Interviewer: How does a small protein hold on to a surface where positively charged arginines sit among greasy leucines and polar side chains? That is the problem posed by this site on YhcF, a GntR-family DNA-binding transcriptional regulator from Microbacteriaceae.

The target sequence is: MLITVDPGARASLADQVAAQIRHAIARGEFRNGERLPSARELAAAVDVNMHTVLRAYAQLQDDGLIELRRGRGATVLRSGNASFDRLRSLVVELREQAETLGVPLDDLYAMIKGAR

The starting minibinder, 90 residues long, is: QINFSEDDYSDYSKYLYKKFREKFDLDGSVDDVLEKLGEFFDEDDEDFNSFKEYVKENPLDDVDEILKDLALFLWDAADDFDDILKEIFQ

The predicted pose of the binder on its target:
Amino acid sequence: MLITVDPGARASLADQVAAQIRHAIARGEFRNGERLPSARELAAAVDVNMHTVLRAYAQLQDDGLIELRRGRGATVLRSGNASFDRLRSLVVELREQAETLGVPLDDLYAMIKGAR
Amino acid sequence: QINFSEDDYSDYSKYLYKKFREKFDLDGSVDDVLEKLGEFFDEDDEDFNSFKEYVKENPLDDVDEILKDLALFLWDAADDFDDILKEIFQ
Repeated sequence: MLITVDPGARASLADQVAAQIRHAIARGEFRNGERLPSARELAAAVDVNMHTVLRAYAQLQDDGLIELRRGRGATVLRSGNASFDRLRSLVVELREQAETLGVPLDDLYAMIKGAR
Repeated sequence: QINFSEDDYSDYSKYLYKKFREKFDLDGSVDDVLEKLGEFFDEDDEDFNSFKEYVKENPLDDVDEILKDLALFLWDAADDFDDILKEIFQ
């Protein structure tokens, strides 16, 4: 999982961390029940205060995407992943068809933006 | 009183938040709360010092949110702090 923060952005650091983890869950980067790094581990990796990460994890729990457990850290909930499972399957199929038809990725992105 | 799962952050952090509001005068300053809590931590406790730095970097326009963050910190770090939490909330 790669997370980067911009201290100069309008969104708070906690909001930025939470959004990037949410997007990683949406991209299917985590198995159901997979542990996220501890708040201390992630804070060291991203170079933010660990309490920023704890707040981000609390937001993700409030959204129903992860569960926080004492001594076990944060884990990705099946219900959080399931909402994205069908979307991920469709994206895989779309990319496979685009490759088969020789459609460049930039053209595929344009088709997605224009879809109704 | 209220029984909580020790593993459930949501229930236990809500409990700690309520106890903080009862124990500490929230019409005072969060600096006063942090000073009193500091009596229970070693001066070189890295996690608590990091929390104090976090609070200073995010000035307290929303005391309730900072107290929720404090409750979450103490729950997350509290394997070594269960006795401290008992002493705080006797």

Designer: Every structure and outcome we discuss is a computational prediction, with nothing measured. At the start, the binder's third helix sets D47 against the target's R40, S50 against N49, and F51 and Y54 against H51. From its fourth helix, E65 and D69 pair with the target's R55, L72 and D76 lie on L54, and W75 lies on R69 and R70. The binder's D82 also pairs with R70.

Interviewer: Take each design against the best so far, the parent sequence. If Y54F/W75F were made, would it be expected to lose grip on the target?

Designer: No, its predicted grip tightens, and it becomes the parent sequence. Without the hydroxyl, F54 keeps the target's N49 and H51 and adds T52 and R55. The smaller F75 keeps R69 and R70 and adds L68, while the binder's A78 settles against R70. Plain phenyl rings may fit more snugly, though the two replacements share the credit.

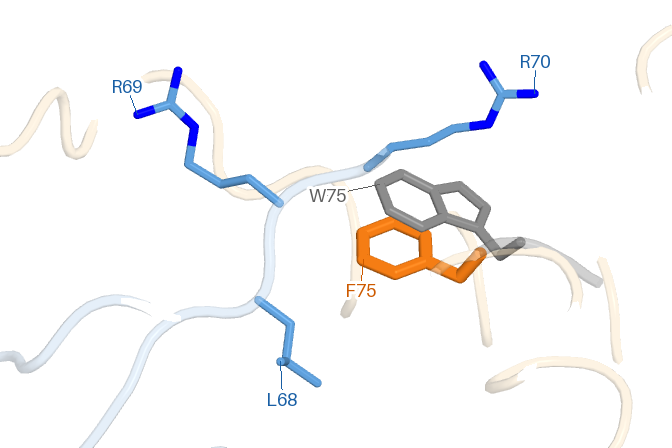
W75F beside the target's L68, R69 and R70, with the old side chain gray, the new one orange and target residues blue. Throughout, dashed lines are the polar contacts of just the one model drawn; the text follows the consensus of the predictions, so the two can differ.

Interviewer: Does predicted binding get worse or better with E6R/D47N/F54W/D69K?

Designer: Much worse, the predictions say, and no reliable pose emerges. D47 loses the charge that paired with the target's R40, and D69K puts a positive charge opposite R55. Tryptophan may also crowd the space F54 filled. E6 only grazed the target.

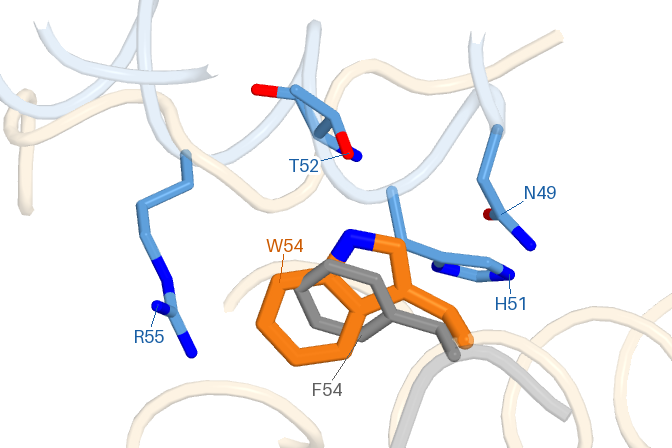
F54W laid onto the parent's pose, near the target's N49, H51, T52 and R55.

Interviewer: Give me a call on L72F/D79N: keep, cut, or indifferent?

Designer: Cut; predicted binding worsens and the placement becomes uncertain. L72 rested on the target's L54 and A58, where a rigid ring may be too bulky. D79 only brushed R70, but neutralizing it could matter too.

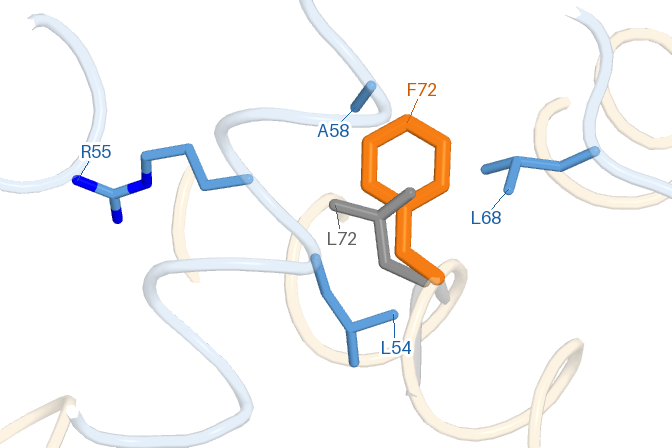
L72F near the target's L54, R55, A58 and L68.

Interviewer: Would Y9T/F73L be expected to loosen the hold?

Designer: Yes, the modelled hold loosens, with no dependable docking. Y9, in the first helix, lay against the target's Q61 and L68, and F73 against H51. Both rings give way to smaller side chains, which probably cover less of that surface.

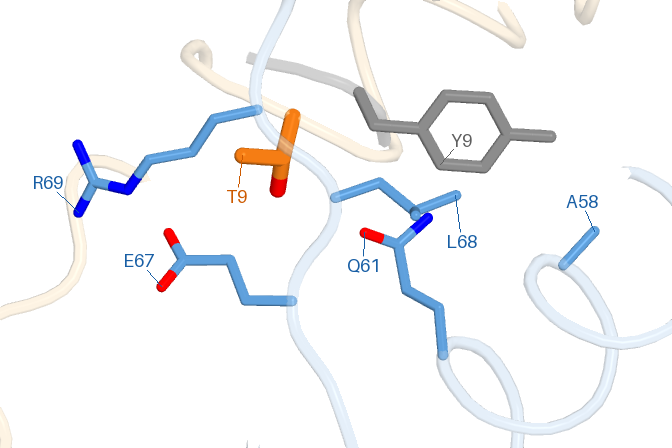
Y9T with the target's A58, Q61, E67, L68 and R69.

Interviewer: Is the prediction for I2T/E6D/F51Q/F75L better or worse?

Designer: Far worse, most likely; the model cannot place it convincingly. I2 and E6 had little or no contact. The likelier costs are F51, which touched the target's H51 and turns polar, and F75, whose flat face covered L68, R69 and R70.

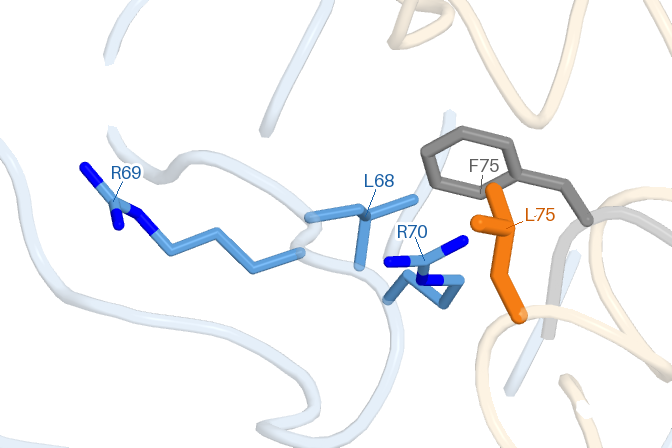
F75L beside the target's L68, R69 and R70.

Interviewer: Keep or cut D69N/F75V?

Designer: Cut; computed binding falls, and the pose is in doubt. Asparagine resembles aspartate in shape but cannot make its salt bridge to the target's R55. Valine is probably too short for the patch F75 covered. Either could account for the loss.

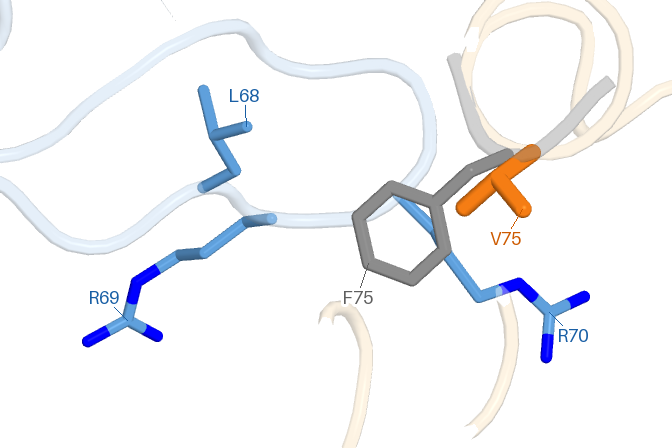
F75V against the target's L68, R69 and R70.

Interviewer: If D8L/F54M/D69M/L72H were made, would its modelled grip slip?

Designer: Yes, badly, in the prediction, which settles on no clear arrangement. D8 had no steady contact, but the rest all did. The ring at 54 becomes a flexible chain, the charge facing the target's R55 disappears, and a polar histidine replaces the leucine on L54 and A58.

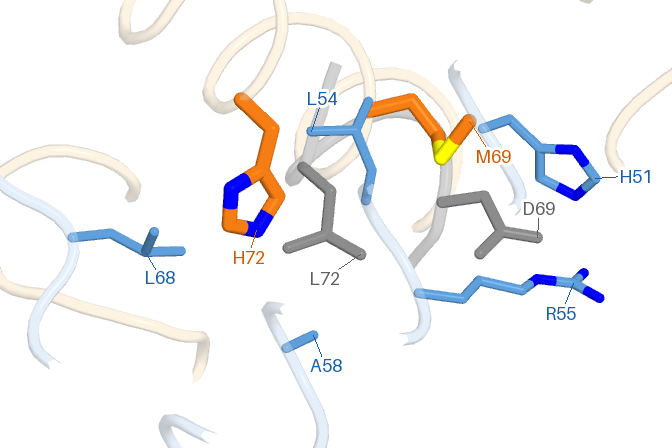
L72H and D69M near the target's H51, L54, R55, A58 and L68.

Interviewer: Which way does computed binding go with E6M/D7A/D8P/D69T?

Designer: Sharply down, most likely, with no trustworthy pose. The three loop residues had little or no contact, so I suspect the lost pairing of D69 with the target's R55. Still, stripping three negative charges and introducing proline could hurt independently.

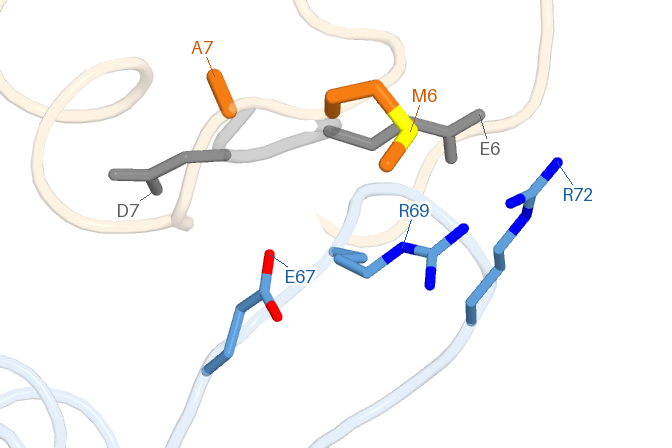
E6M and D7A laid onto the parent's pose, near the target's E67, R69 and R72.

Interviewer: Your call on Q1S/E6S/Y9F/F51L?

Designer: Keep; predicted binding improves, so this is the new parent sequence. L51 still rests on the target's H51, though the backbone hydrogen bond there goes. F9 leaves L68 and only skims Q61, S6 brushes R70 instead of R69, and S1 stays clear. The binder's F4 gains a backbone hydrogen bond to R70, so the gain may come from the N-terminal loop resettling.

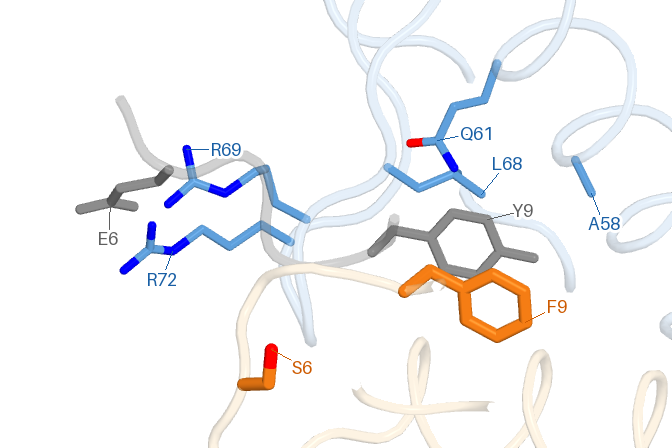
Y9F and E6S with the target's A58, Q61, L68, R69 and R72.

Interviewer: Is E57L/E65M/D69S/D76N predicted to lose grip?

Designer: Yes, a large loss is expected, and its position is unresolved. E57 and E65 only grazed the target's N49 and R55, but D69 paired with R55 and D76 lay against L54. Removing four acids plausibly weakens attraction to this arginine-rich face.

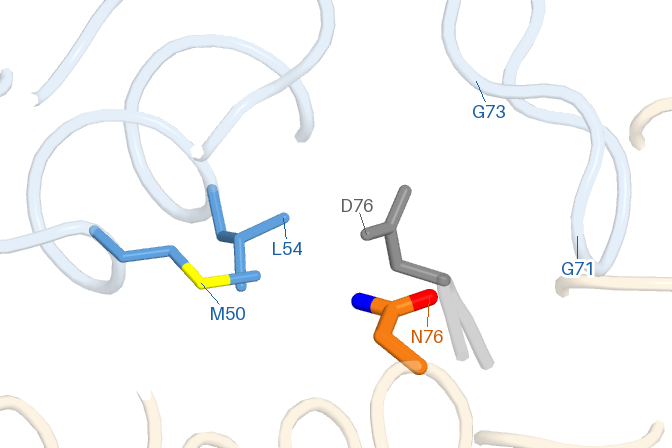
D76N laid onto the parent's pose, near the target's M50, L54, G71 and G73.

Interviewer: Worse or better with F4M/F54V/F75Y/A78G?

Designer: Considerably worse, by prediction, with no credible docking. Valine offers less surface than F54 spread over the target's N49, H51, T52 and R55. Tyrosine adds a hydroxyl where F75 sat closely, its backbone bonded to that of G71. F4 and A78 both made backbone hydrogen bonds to R70. I cannot separate the four effects.

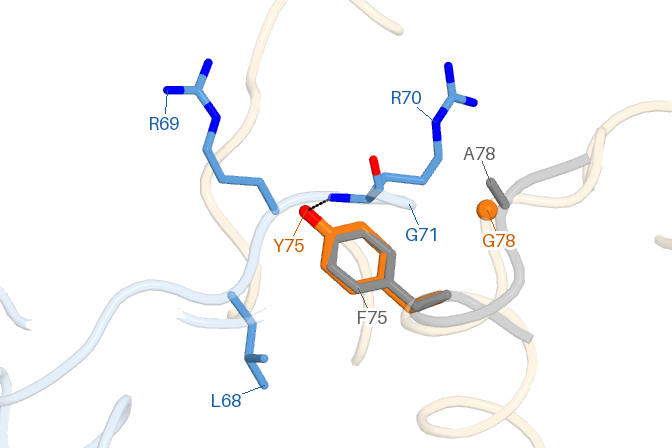
F75Y and A78G beside the target's L68, R69, R70 and G71.

Interviewer: Keep, cut, or indifferent on F4I/L72M?

Designer: Cut; modelled binding drops steeply and the pose becomes unreliable. Both replacements stay hydrophobic, so shape may be the issue. Branched isoleucine could disturb the backbone F4 offered the target's R70, and the longer methionine may sit poorly on L54 and A58.

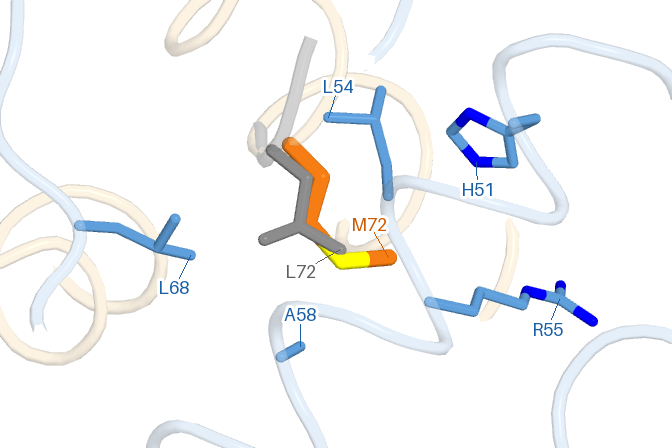
L72M near the target's H51, L54, R55, A58 and L68.

Interviewer: Would D47Y/D69W weaken the predicted grip?

Designer: Yes, greatly, according to the model, which finds no convincing fit. Aromatic rings can stack on arginine, but here they apparently cannot stand in for the salt bridges to the target's R40 and R55.

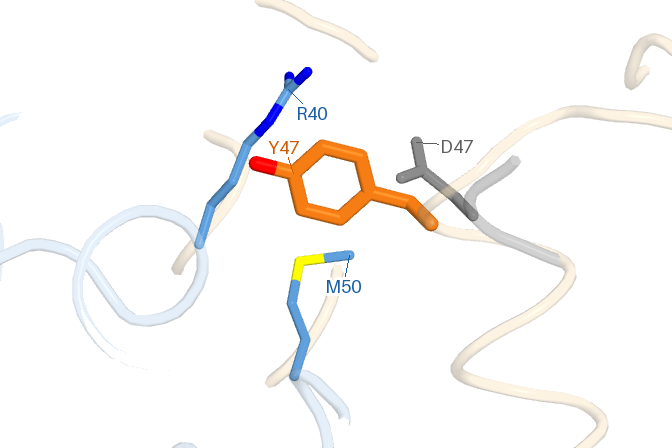
D47Y beside the target's R40 and M50.

Interviewer: Is D8N/L60M predicted to bind worse or better?

Designer: Better, the predictions suggest, and both replacements carry forward. These are loop positions with no steady target contact before or after, so the contacts do not explain the gain.

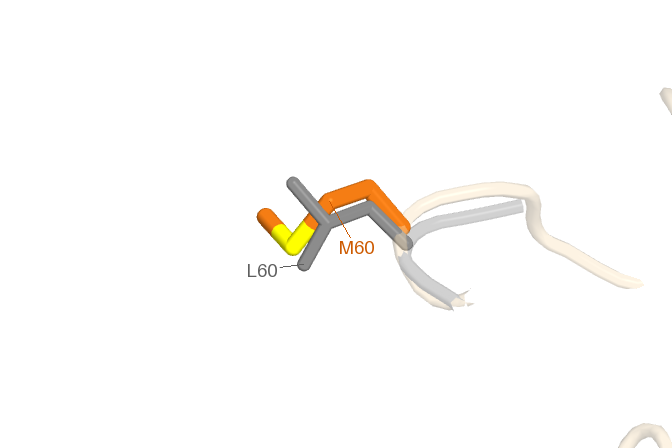
L60M, with no target residue close enough to be drawn.

Interviewer: What is the call on D69S/L72F?

Designer: Cut; predicted binding is far poorer. Serine still hydrogen-bonds to the target's R55, but without the charge pairing. F72 keeps L54 and A58 and adds Y57 and L68, yet the binder's F73 loses L54 and A78 loses its bond to R70. The larger ring may gain contacts at its neighbours' expense.

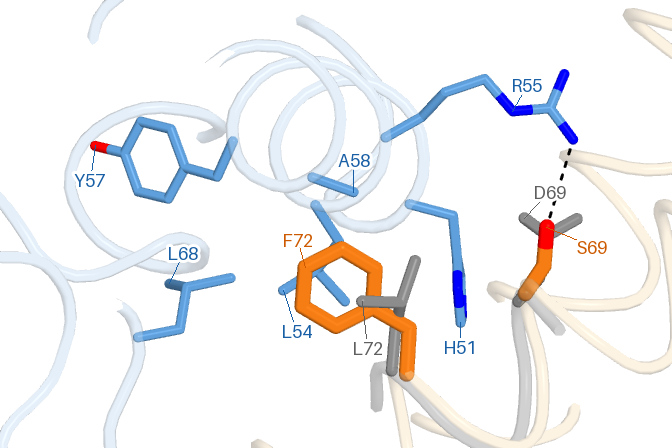
L72F and D69S among the target's H51, L54, R55, Y57, A58 and L68.

Interviewer: If A78G alone were made, would it be expected to lose grip?

Designer: No, its computed grip tightens greatly, and it becomes the parent sequence. The backbone hydrogen bond to the target's R70 persists, and the binder's D61 actually loses a salt bridge to R55, so the contacts give no explanation. Glycine may ease the turn between the fourth and fifth helices. Its earlier appearance in a losing design suggests its companions caused that loss.

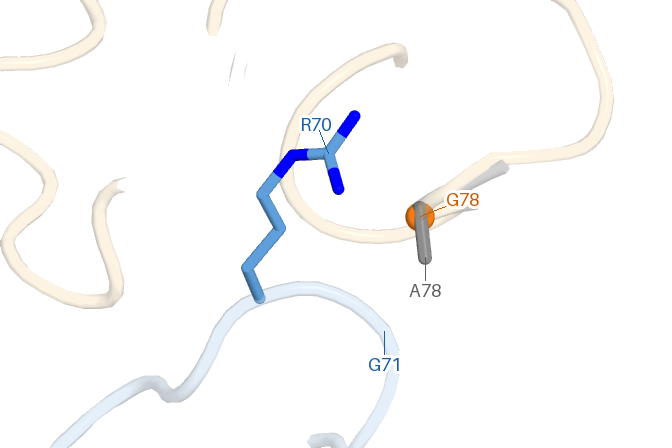
A78G next to the target's R70 and G71.

Interviewer: Is modelled binding worse or better with F4E/S50R/L51H/L72H?

Designer: Much worse, most likely, and the placement is unclear. Histidines replace the leucines that touched the target's H51, L54 and A58. A long, positive arginine replaces the serine bonded to N49, and the loop residue bonded to R70 turns acidic. Making the greasy contacts polar is one plausible cause.

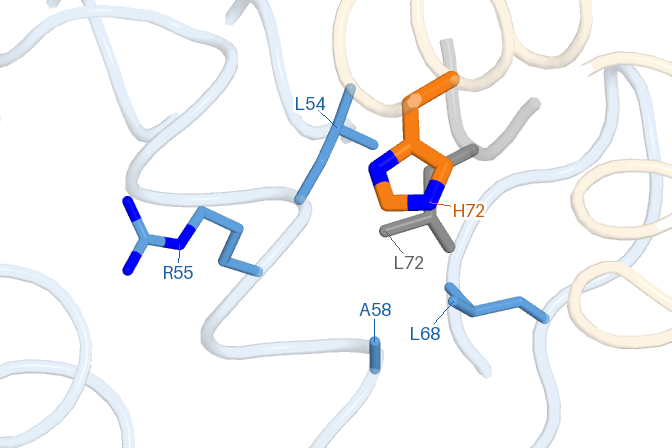
L72H beside the target's L54, R55, A58 and L68.

Interviewer: And S50D/L72I: keep, cut, or indifferent?

Designer: Indifferent; predicted binding is about flat, so the parent sequence stays. Isoleucine, the same size as leucine, keeps the target's L54 and A58. D50 retains the backbone hydrogen bond to N49 but loses serine's additional one.

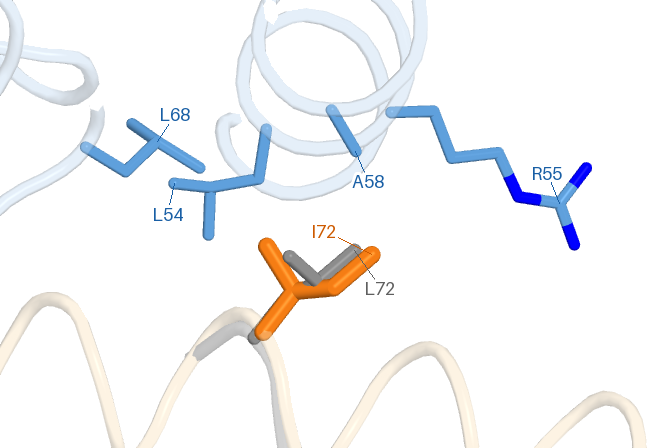
L72I near the target's L54, R55, A58 and L68.

Interviewer: Which design is best overall?

Designer: The one carrying Q1S/E6S/D8N/Y9F/F51L/Y54F/L60M/W75F/A78G. Its predicted binding is far better than at the start, and its interface is modelled with confidence.

Its sequence is: SINFSSDNFSDYSKYLYKKFREKFDLDGSVDDVLEKLGEFFDEDDEDFNSLKEFVKENPMDDVDEILKDLALFLFDAGDDFDDILKEIFQ

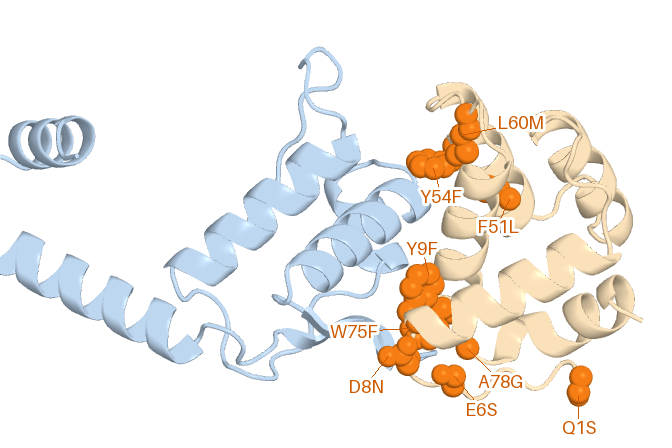
The whole final complex, with the target pale blue, the binder pale orange and side chains that differ from the start as orange spheres.

Interviewer: So what does this target want from a binder?

Designer: The predictions favor acids facing its arginines: the binder's D47 for R40, D69 for R55, and D79 and D82 for R70. Every design that replaced D69 fared worse, though none changed it alone. R70 also takes backbone hydrogen bonds from the binder's F4 and G78, with Y12 resting against it. Glycine at 78 is the one gain traceable to a single replacement.

Between the charges, they favor well-fitted nonpolar side chains. That means phenylalanine at 54 over the target's N49, H51, T52 and R55, at 73 over M50, H51 and L54, and at 75 over L68, R69 and R70. Leucine suits 51, against the target's H51. Position 72 takes leucine or isoleucine, lying on L54 alongside the binder's D76, and a small polar residue at 50 meets N49.

With the caution that these changes came in groups, the predictions argue against neutralizing or reversing the arginine-facing acids, putting polar residues at 51 or 72, placing a ring or methionine at 72, and trading the phenylalanines at 54, 73 and 75 for smaller or bulkier side chains.